# Reshaping a nanobody against a Flavobacterium nucleotidyltransferase

One aspartate on a strand of the target touched three different residues of the starting nanobody, through a hydrogen bond, a salt bridge and close packing. The target was a nucleotidyltransferase family protein from an unclassified Flavobacterium. All structures and mutation effects described here came from computation, not from laboratory measurement.

Target sequence: MSSFGLSSNYITKINSVFHQYFNIDEVIIFGSRAKGNYRDNSDIDLAIKGKLIDLSTLQQIENKLEELYIPNFIDLIIFDKIENPHLVNHINRVGKQFYKKGKSY

Starting nanobody: QVQLVESGGGLVQPGGSLRLSCVASGFAVNSHTMNWFRQAPGKEREFVAGVIWRYGVFYYADSVKGRFTVSRDDAKNTVYLQMNSLKPEDTGVYYCKRRVSKSGFVLWGQGTQVTVSS

A model of the two together, with the target as the first chain:
Amino acid sequence: MSSFGLSSNYITKINSVFHQYFNIDEVIIFGSRAKGNYRDNSDIDLAIKGKLIDLSTLQQIENKLEELYIPNFIDLIIFDKIENPHLVNHINRVGKQFYKKGKSY
Amino acid sequence: QVQLVESGGGLVQPGGSLRLSCVASGFAVNSHTMNWFRQAPGKEREFVAGVIWRYGVFYYADSVKGRFTVSRDDAKNTVYLQMNSLKPEDTGVYYCKRRVSKSGFVLWGQGTQVTVSS
Repeated sequence: MSSFGLSSNYITKINSVFHQYFNIDEVIIFGSRAKGNYRDNSDIDLAIKGKLIDLSTLQQIENKLEELYIPNFIDLIIFDKIENPHLVNHINRVGKQFYKKGKSY
Repeated sequence: QVQLVESGGGLVQPGGSLRLSCVASGFAVNSHTMNWFRQAPGKEREFVAGVIWRYGVFYYADSVKGRFTVSRDDAKNTVYLQMNSLKPEDTGVYYCKRRVSKSGFVLWGQGTQVTVSS
């Protein structure tokens, strides 16, 4: 459970990207990997929380994540831009901390 | 094998409309993050619009918000970019892209030219 079914190497690689962005406060993993009903090939669903996260920053992060050669699809969402209240409720209910600014990795 | 093919570009006057198509082969568009990018001559590729279908999440660049709409046709396995109120600044080659996870493989289409000129 602490690894969400992901190797610690992949988690470290992904978090090294988030660490480059000081306006990211936290990243929340949600979906099957947060619920514990994932398969090995399940997507990695991540919601970014932070101050003034814009689409330019999102695209930069996505480009950097593609260079990591992670074997799973990664869905990356800006939490404060979610318009669907059911998705917000899902993330609040089942989401787990994946990255926290200032935490050592 | 997997493929994306864009079409629907052309020459249009300012204020006009075009609908771009991105036909996918080898995978279902409704199960992946799909993005549209564009590139003007001598400039870097820039993000235009994106969608994560499973969660109903849509993103639009500020320069196109309110004018462009992403949609899909599952029967044709096609993603559309409806472009209204076109401006000369919208000129460029438009690409669709699937977000790729496995070993960093990035799937782009060949691009379709859009020219907005009086």

That aspartate, D75, formed an acidic patch with target D43 and D45, facing the nanobody's CDR2 loop. CDR3 met target E66 and the loop around P71 and F73. Mutations always refer to the nanobody, and each design was built on and compared with the parent sequence, the best one at that point.

## Design 1: Y55H/S101W/G104L

Predicted affinity decreased with Y55H/S101W/G104L. H55 kept the hydrogen bond to target D45 but lost tyrosine's packing against I77 and L87. W101 gave up serine's hydrogen bonds to the target backbone at N72 and F73. L104 gained contact with target Y69, apparently too little to compensate.

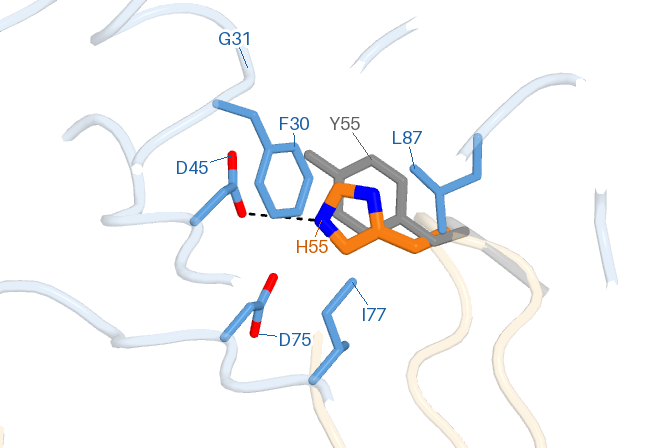
Y55H near target F30, D45, I77 and L87, with the old side chain gray, the new one orange and target residues blue. Throughout, dashed lines are the polar contacts of just the one model drawn; some don't hold up in repeat predictions, and the text doesn't count them.

## Design 2: Y59W/G104M

Y59W/G104M was predicted to be harmful. The larger W59 added packing against target I77 and I78 but lost tyrosine's hydrogen bond to the I78 backbone, while M104 only grazed target I70 and P71. Extra surface may have been a poor exchange for a well-placed polar group.

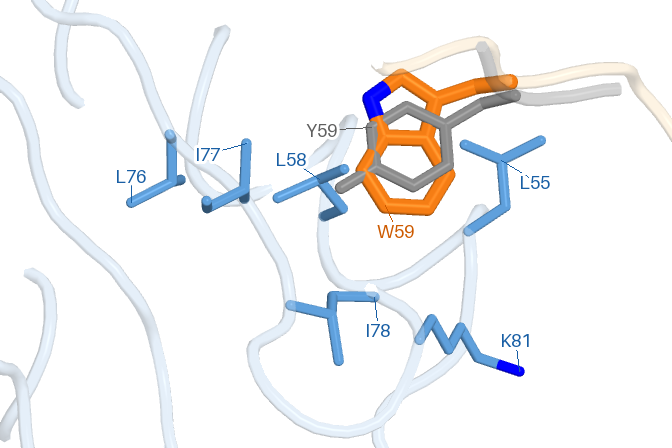
Y59W among target L55, L58, I77, I78 and K81.

## Design 3: H32R/I52N/S101H

H32R/I52N/S101H was predicted to destabilize the complex. R32 gained a salt bridge to target D43, and N52 replaced isoleucine's packing against target D75 and I77 with a hydrogen bond to D75. H101 lost serine's bonds to the target backbone and scarcely reached F73. The new polar contacts seemingly did not repay those losses.

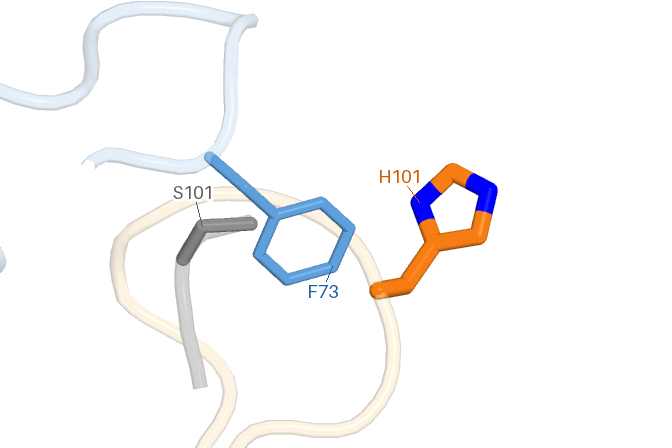
S101H beside target F73, with the old binder laid onto the new pose.

## Design 4: R54K/Y55L/R99V

R54K/Y55L/R99V left predicted affinity about the same. K54 preserved arginine's salt bridges to the acidic patch. L55 still lay against target F30, I77 and L87 but could not hydrogen-bond to D45. New contacts, from V99 to target E62 and from nanobody N35 to target Q59, may have balanced that loss. The parent sequence was retained.

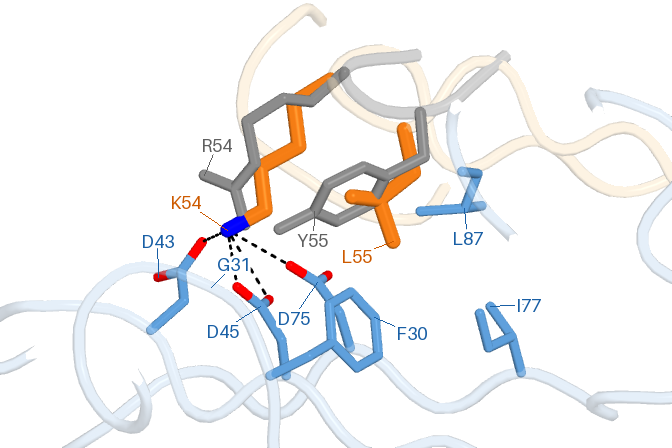
Y55L and R54K with target F30, D43, D45, D75 and L87.

## Design 5: K102P/S103N

Predicted affinity increased with K102P/S103N. Where lysine had rested against target P71 alone, P102 also covered N72 and F73. Position 103, previously in faint contact, now met target P71 and formed a backbone-to-backbone hydrogen bond with I70. Nanobody R98 also reached target F73, and nanobody R99 paired with target D43. Proline restricts the backbone, so it may have helped shape CDR3 to the target loop. Both mutations entered the parent sequence.

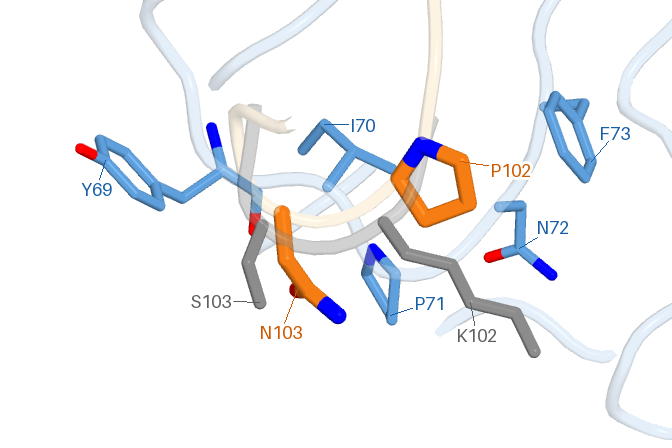
S103N and K102P along target Y69 to F73.

## Design 6: Y55F/N103P

Y55F/N103P lowered predicted affinity. F55 retained the ring's packing but, lacking a hydroxyl, lost the hydrogen bond to target D45. P103 shifted toward target L68 and Y69 and lost the backbone bond to I70, plausibly because proline has no amide hydrogen and allows few conformations.

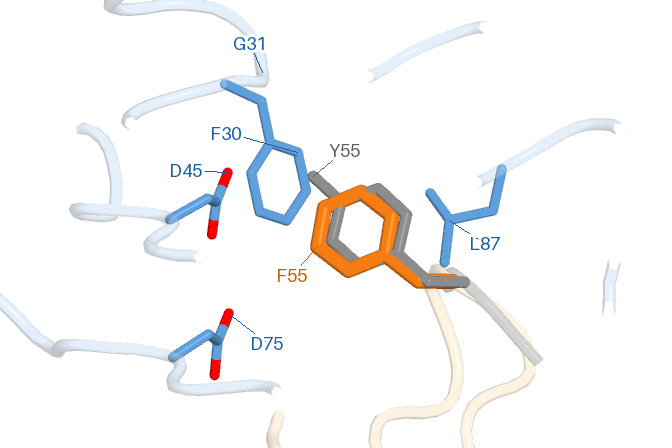
Y55F near target F30, D45 and L87.

## Design 7: S31D/R54K/R99T

S31D/R54K/R99T was predicted to stabilize the complex. In the parent sequence, nanobody R99 had paired with target D43 and D75, while nanobody R54 reached only D43. Now T99 sat against target E62, and K54 engaged target D43, D45 and D75. D31 hardly touched the target. Removing R99 may have ended a competition between positive side chains for one patch. All three mutations were carried forward.

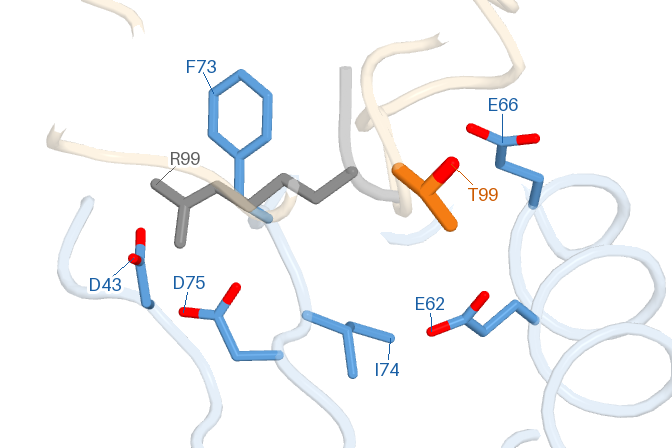
R99T with target D43, E62, F73 and D75.

## Design 8: I52H/K54H/R98V

Predicted affinity decreased sharply with I52H/K54H/R98V. H54 lost lysine's salt bridges and made no lasting contact, consistent with histidine being shorter and mostly uncharged at neutral pH. H52 stayed against target D75 but left I77, while V98 still touched target F73.

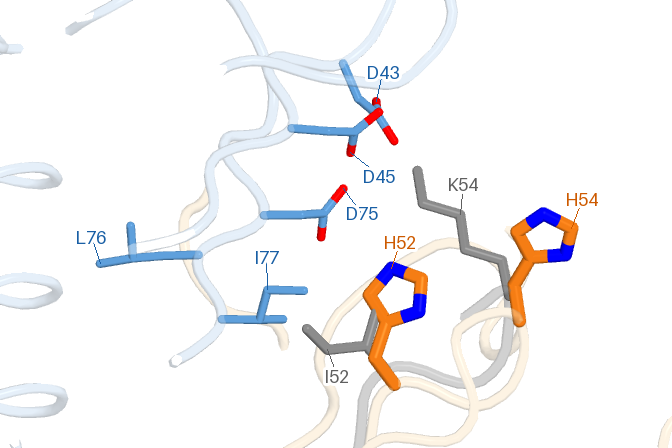
I52H and K54H facing target D43, D45, D75 and I77.

## Design 9: Y59F/T99D/G104A

Y59F/T99D/G104A was predicted to be very harmful. The complex could not be modelled reliably, so no new contacts could explain the result. In the parent sequence, Y59 had hydrogen-bonded to the backbone of target I78, and T99 had touched target E62. Removing the tyrosine hydroxyl and placing a negative charge near that glutamate were both possible causes.

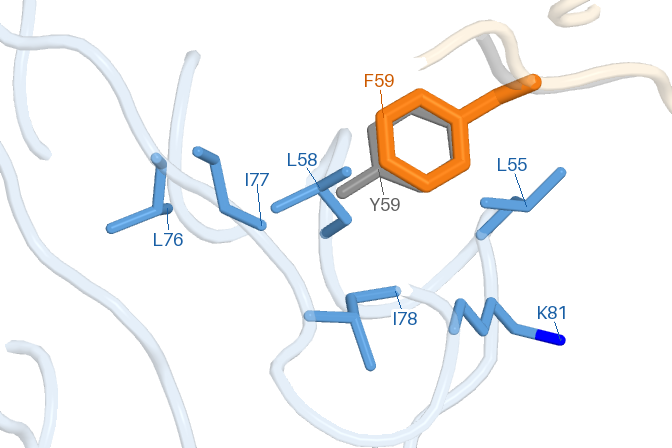
Y59F near target L55, L58, I78 and K81, with the variant laid onto the earlier design's pose.

## Design 10: K97Y/N103D

A large decrease in predicted affinity followed K97Y/N103D. Y97 lost lysine's salt bridge to target E66 and its hydrogen bond to N63. D103 kept asparagine's contacts with target I70 and P71. The visible damage was at position 97, although both mutations made the nanobody more negative against an acidic site.

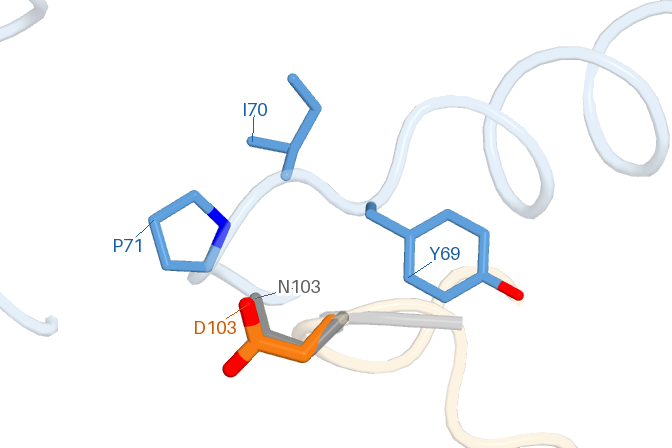
N103D beside target Y69, I70 and P71.

## Design 11: Y55T/P102A

Y55T/P102A was predicted to destabilize the complex severely. No dependable binding arrangement emerged, leaving the cause uncertain. The mutations removed both the aromatic ring that had covered target F30, I77 and L87 and the proline that had fitted against target P71 to F73.

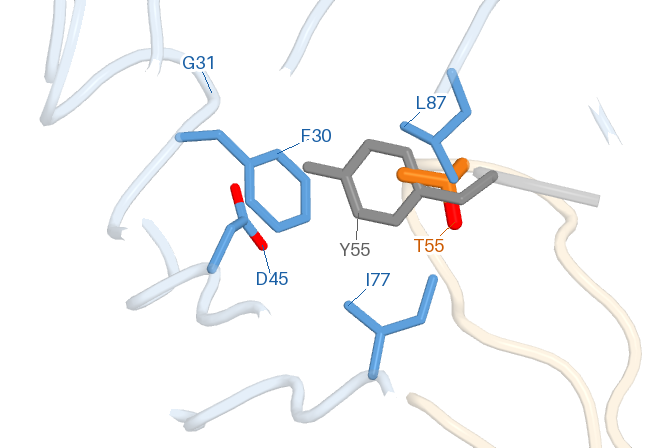
Y55T with target F30, D45, I77 and L87.

## Design 12: T33I/R98A

With T33I/R98A, predicted affinity fell steeply. I33 could not make threonine's hydrogen bond to target D75, and A98 lost arginine's contact with target F73. Nanobody F37 and I52 also lost their packing against target Q59 and D75, respectively, suggesting a disturbance beyond the mutated sites.

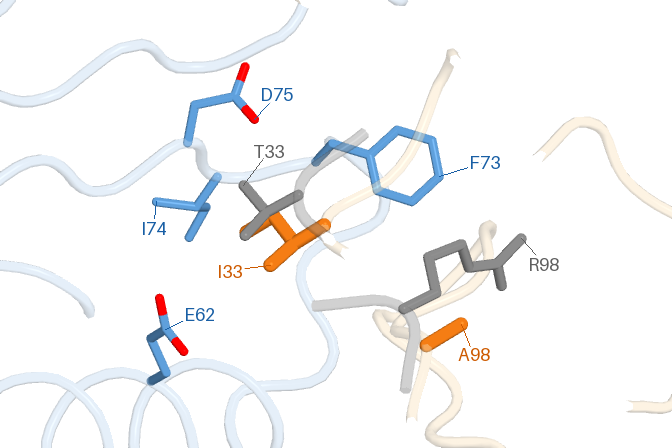
T33I and R98A near target E62, F73 and D75.

## Design 13: T33K/K54M

T33K/K54M decreased predicted affinity. K33 traded the hydrogen bond to target D75 for a salt bridge to E62 and a bond to the L76 backbone. M54, similar to lysine in length but uncharged, lost hold of the acidic patch. A positive charge elsewhere apparently could not substitute for one there.

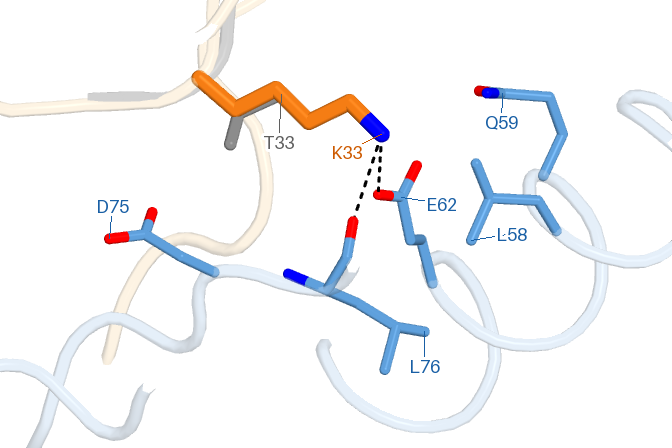
T33K among target E62, D75 and L76.

## Design 14: S101Y/G104V

S101Y/G104V was predicted to be strongly harmful. Y101 spread over target L65, E66 and N72 to I74, and V104 met target Y69. However, the backbone hydrogen bond from position 101 to target E66 disappeared, as did the backbone pairing of nanobody V100 with target I74. The added bulk probably pushed CDR3 out of its close fit.

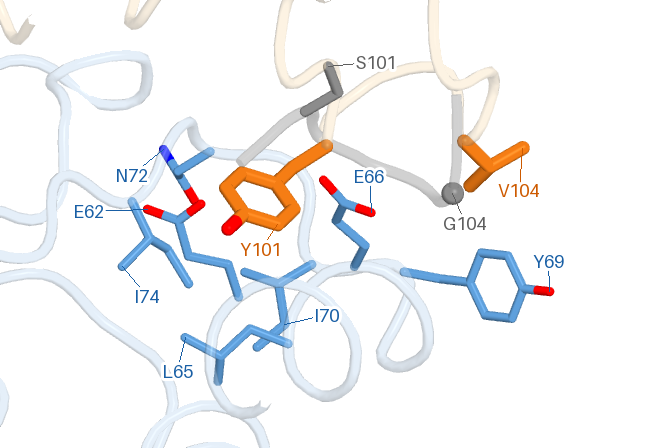
S101Y and G104V with target L65, E66, Y69, N72 and I74.

## Design 15: H32I/I52N

The complex was predicted to be less stable with H32I/I52N. I32 kept histidine's contact with target F73. As in design 3, N52 exchanged packing for a hydrogen bond to target D75. This time nanobody K54 lost its salt bridge to that aspartate, so the new bond may have displaced a better interaction.

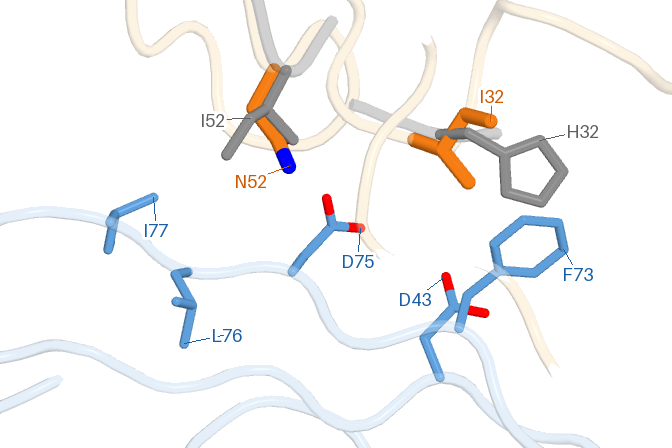
I52N and H32I near target F73, D75 and I77.

## Design 16: K54H/Y55R/S101N

K54H/Y55R/S101N was predicted to be harmless but brought no clear gain, so the parent sequence stayed. H54 again lost lysine's salt bridges, but R55 formed its own with target D45 while still lying against F30 and L87. N101 kept the backbone bond to target E66 and added further hydrogen bonding to it. Arginine may have supplied the charge that design 8 lacked.

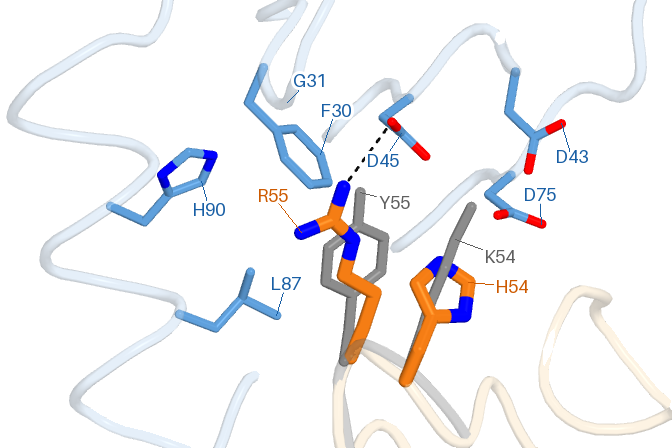
Y55R and K54H with target F30, D43, D45, D75 and L87.

## Design 17: N30G/T33G

N30G/T33G was predicted to be helpful. Position 30 had no lasting target contact before or after, and G33 lost threonine's hydrogen bond to target D75. Nanobody N35 gained a bond to target Q59, while some packing against target I77 and E62 disappeared. These contacts did not readily explain the gain, though glycine may have let CDR1 settle differently. Both mutations joined the parent sequence.

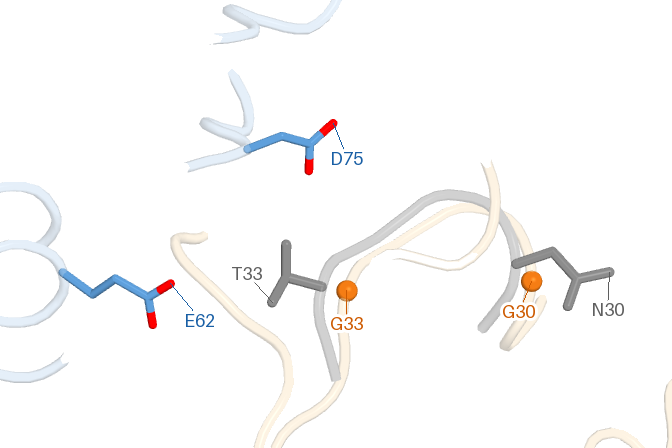
T33G and N30G with target E62 and D75.

## Design 18: Y59F/N103K

Predicted affinity went down with Y59F/N103K. F59 stayed against target L55 and L58 and gained I77, but lost K81 and the hydrogen bond to I78. K103 formed a salt bridge with target E67 at the expense of the backbone pairing with I70. Each mutation thus gave up a bond to the target backbone, a likely reason for the decrease.

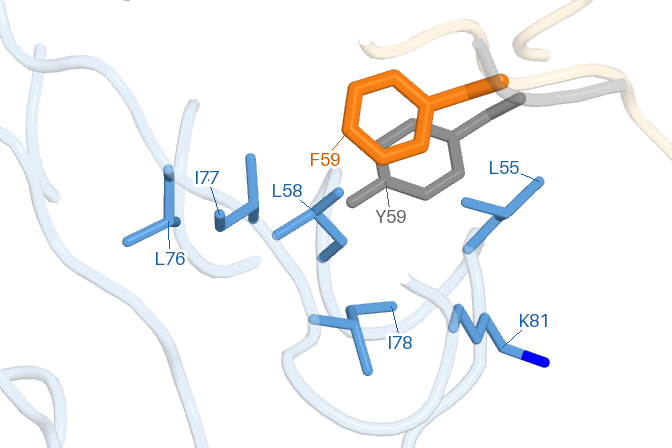
Y59F among target L55, L58, I77, I78 and K81.

## The best design

Design 17 was the best overall, with a predicted affinity far above that of the starting nanobody. It carried N30G/S31D/T33G/R54K/R99T/K102P/S103N, and its interface was modelled with confidence.

Final sequence: QVQLVESGGGLVQPGGSLRLSCVASGFAVGDHGMNWFRQAPGKEREFVAGVIWKYGVFYYADSVKGRFTVSRDDAKNTVYLQMNSLKPEDTGVYYCKRTVSPNGFVLWGQGTQVTVSS

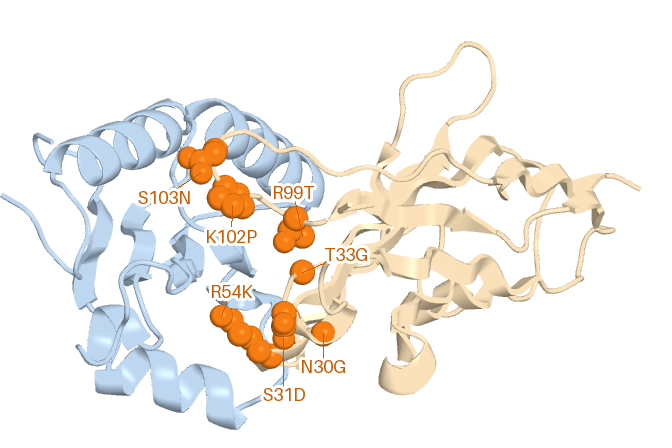
The whole final complex, with the target pale blue, the binder pale orange and side chains that differ from the start as orange spheres.

## What the predictions favored

Because mutations always came in groups, the preferences at single positions were inferences.

The predictions favored positive charge aimed at the target's acids: nanobody K54 at target D43, D45 and D75, and nanobody K97 at target E66. Losing the charge at 54 was tolerated only in the design with arginine at 55.

Around that charge, they favored nonpolar isoleucine at nanobody position 52 and a side chain at 55, such as tyrosine, able to reach target F30 and L87. At 59 they favored tyrosine, which combined packing against target L55 and L58 with a hydrogen bond to the I78 backbone. Nanobody N35, F37 and F47 added support around target Q59.

In CDR3, they favored a close backbone fit, with nanobody V100 and N103 paired to target I74 and I70, and nanobody R98 and P102 against target F73. Small residues suited the nanobody at 33 (glycine), 99 (threonine), 101 (serine) and 104 (glycine).

The changes to avoid, by these predictions, were bulky residues at nanobody position 33, polar ones at 52, an acid at 99, aromatic rings at 101 and anything larger than glycine at 104. New side-chain contacts were a poor bargain when they cost the backbone hydrogen bonds to target I70, I74 or I78.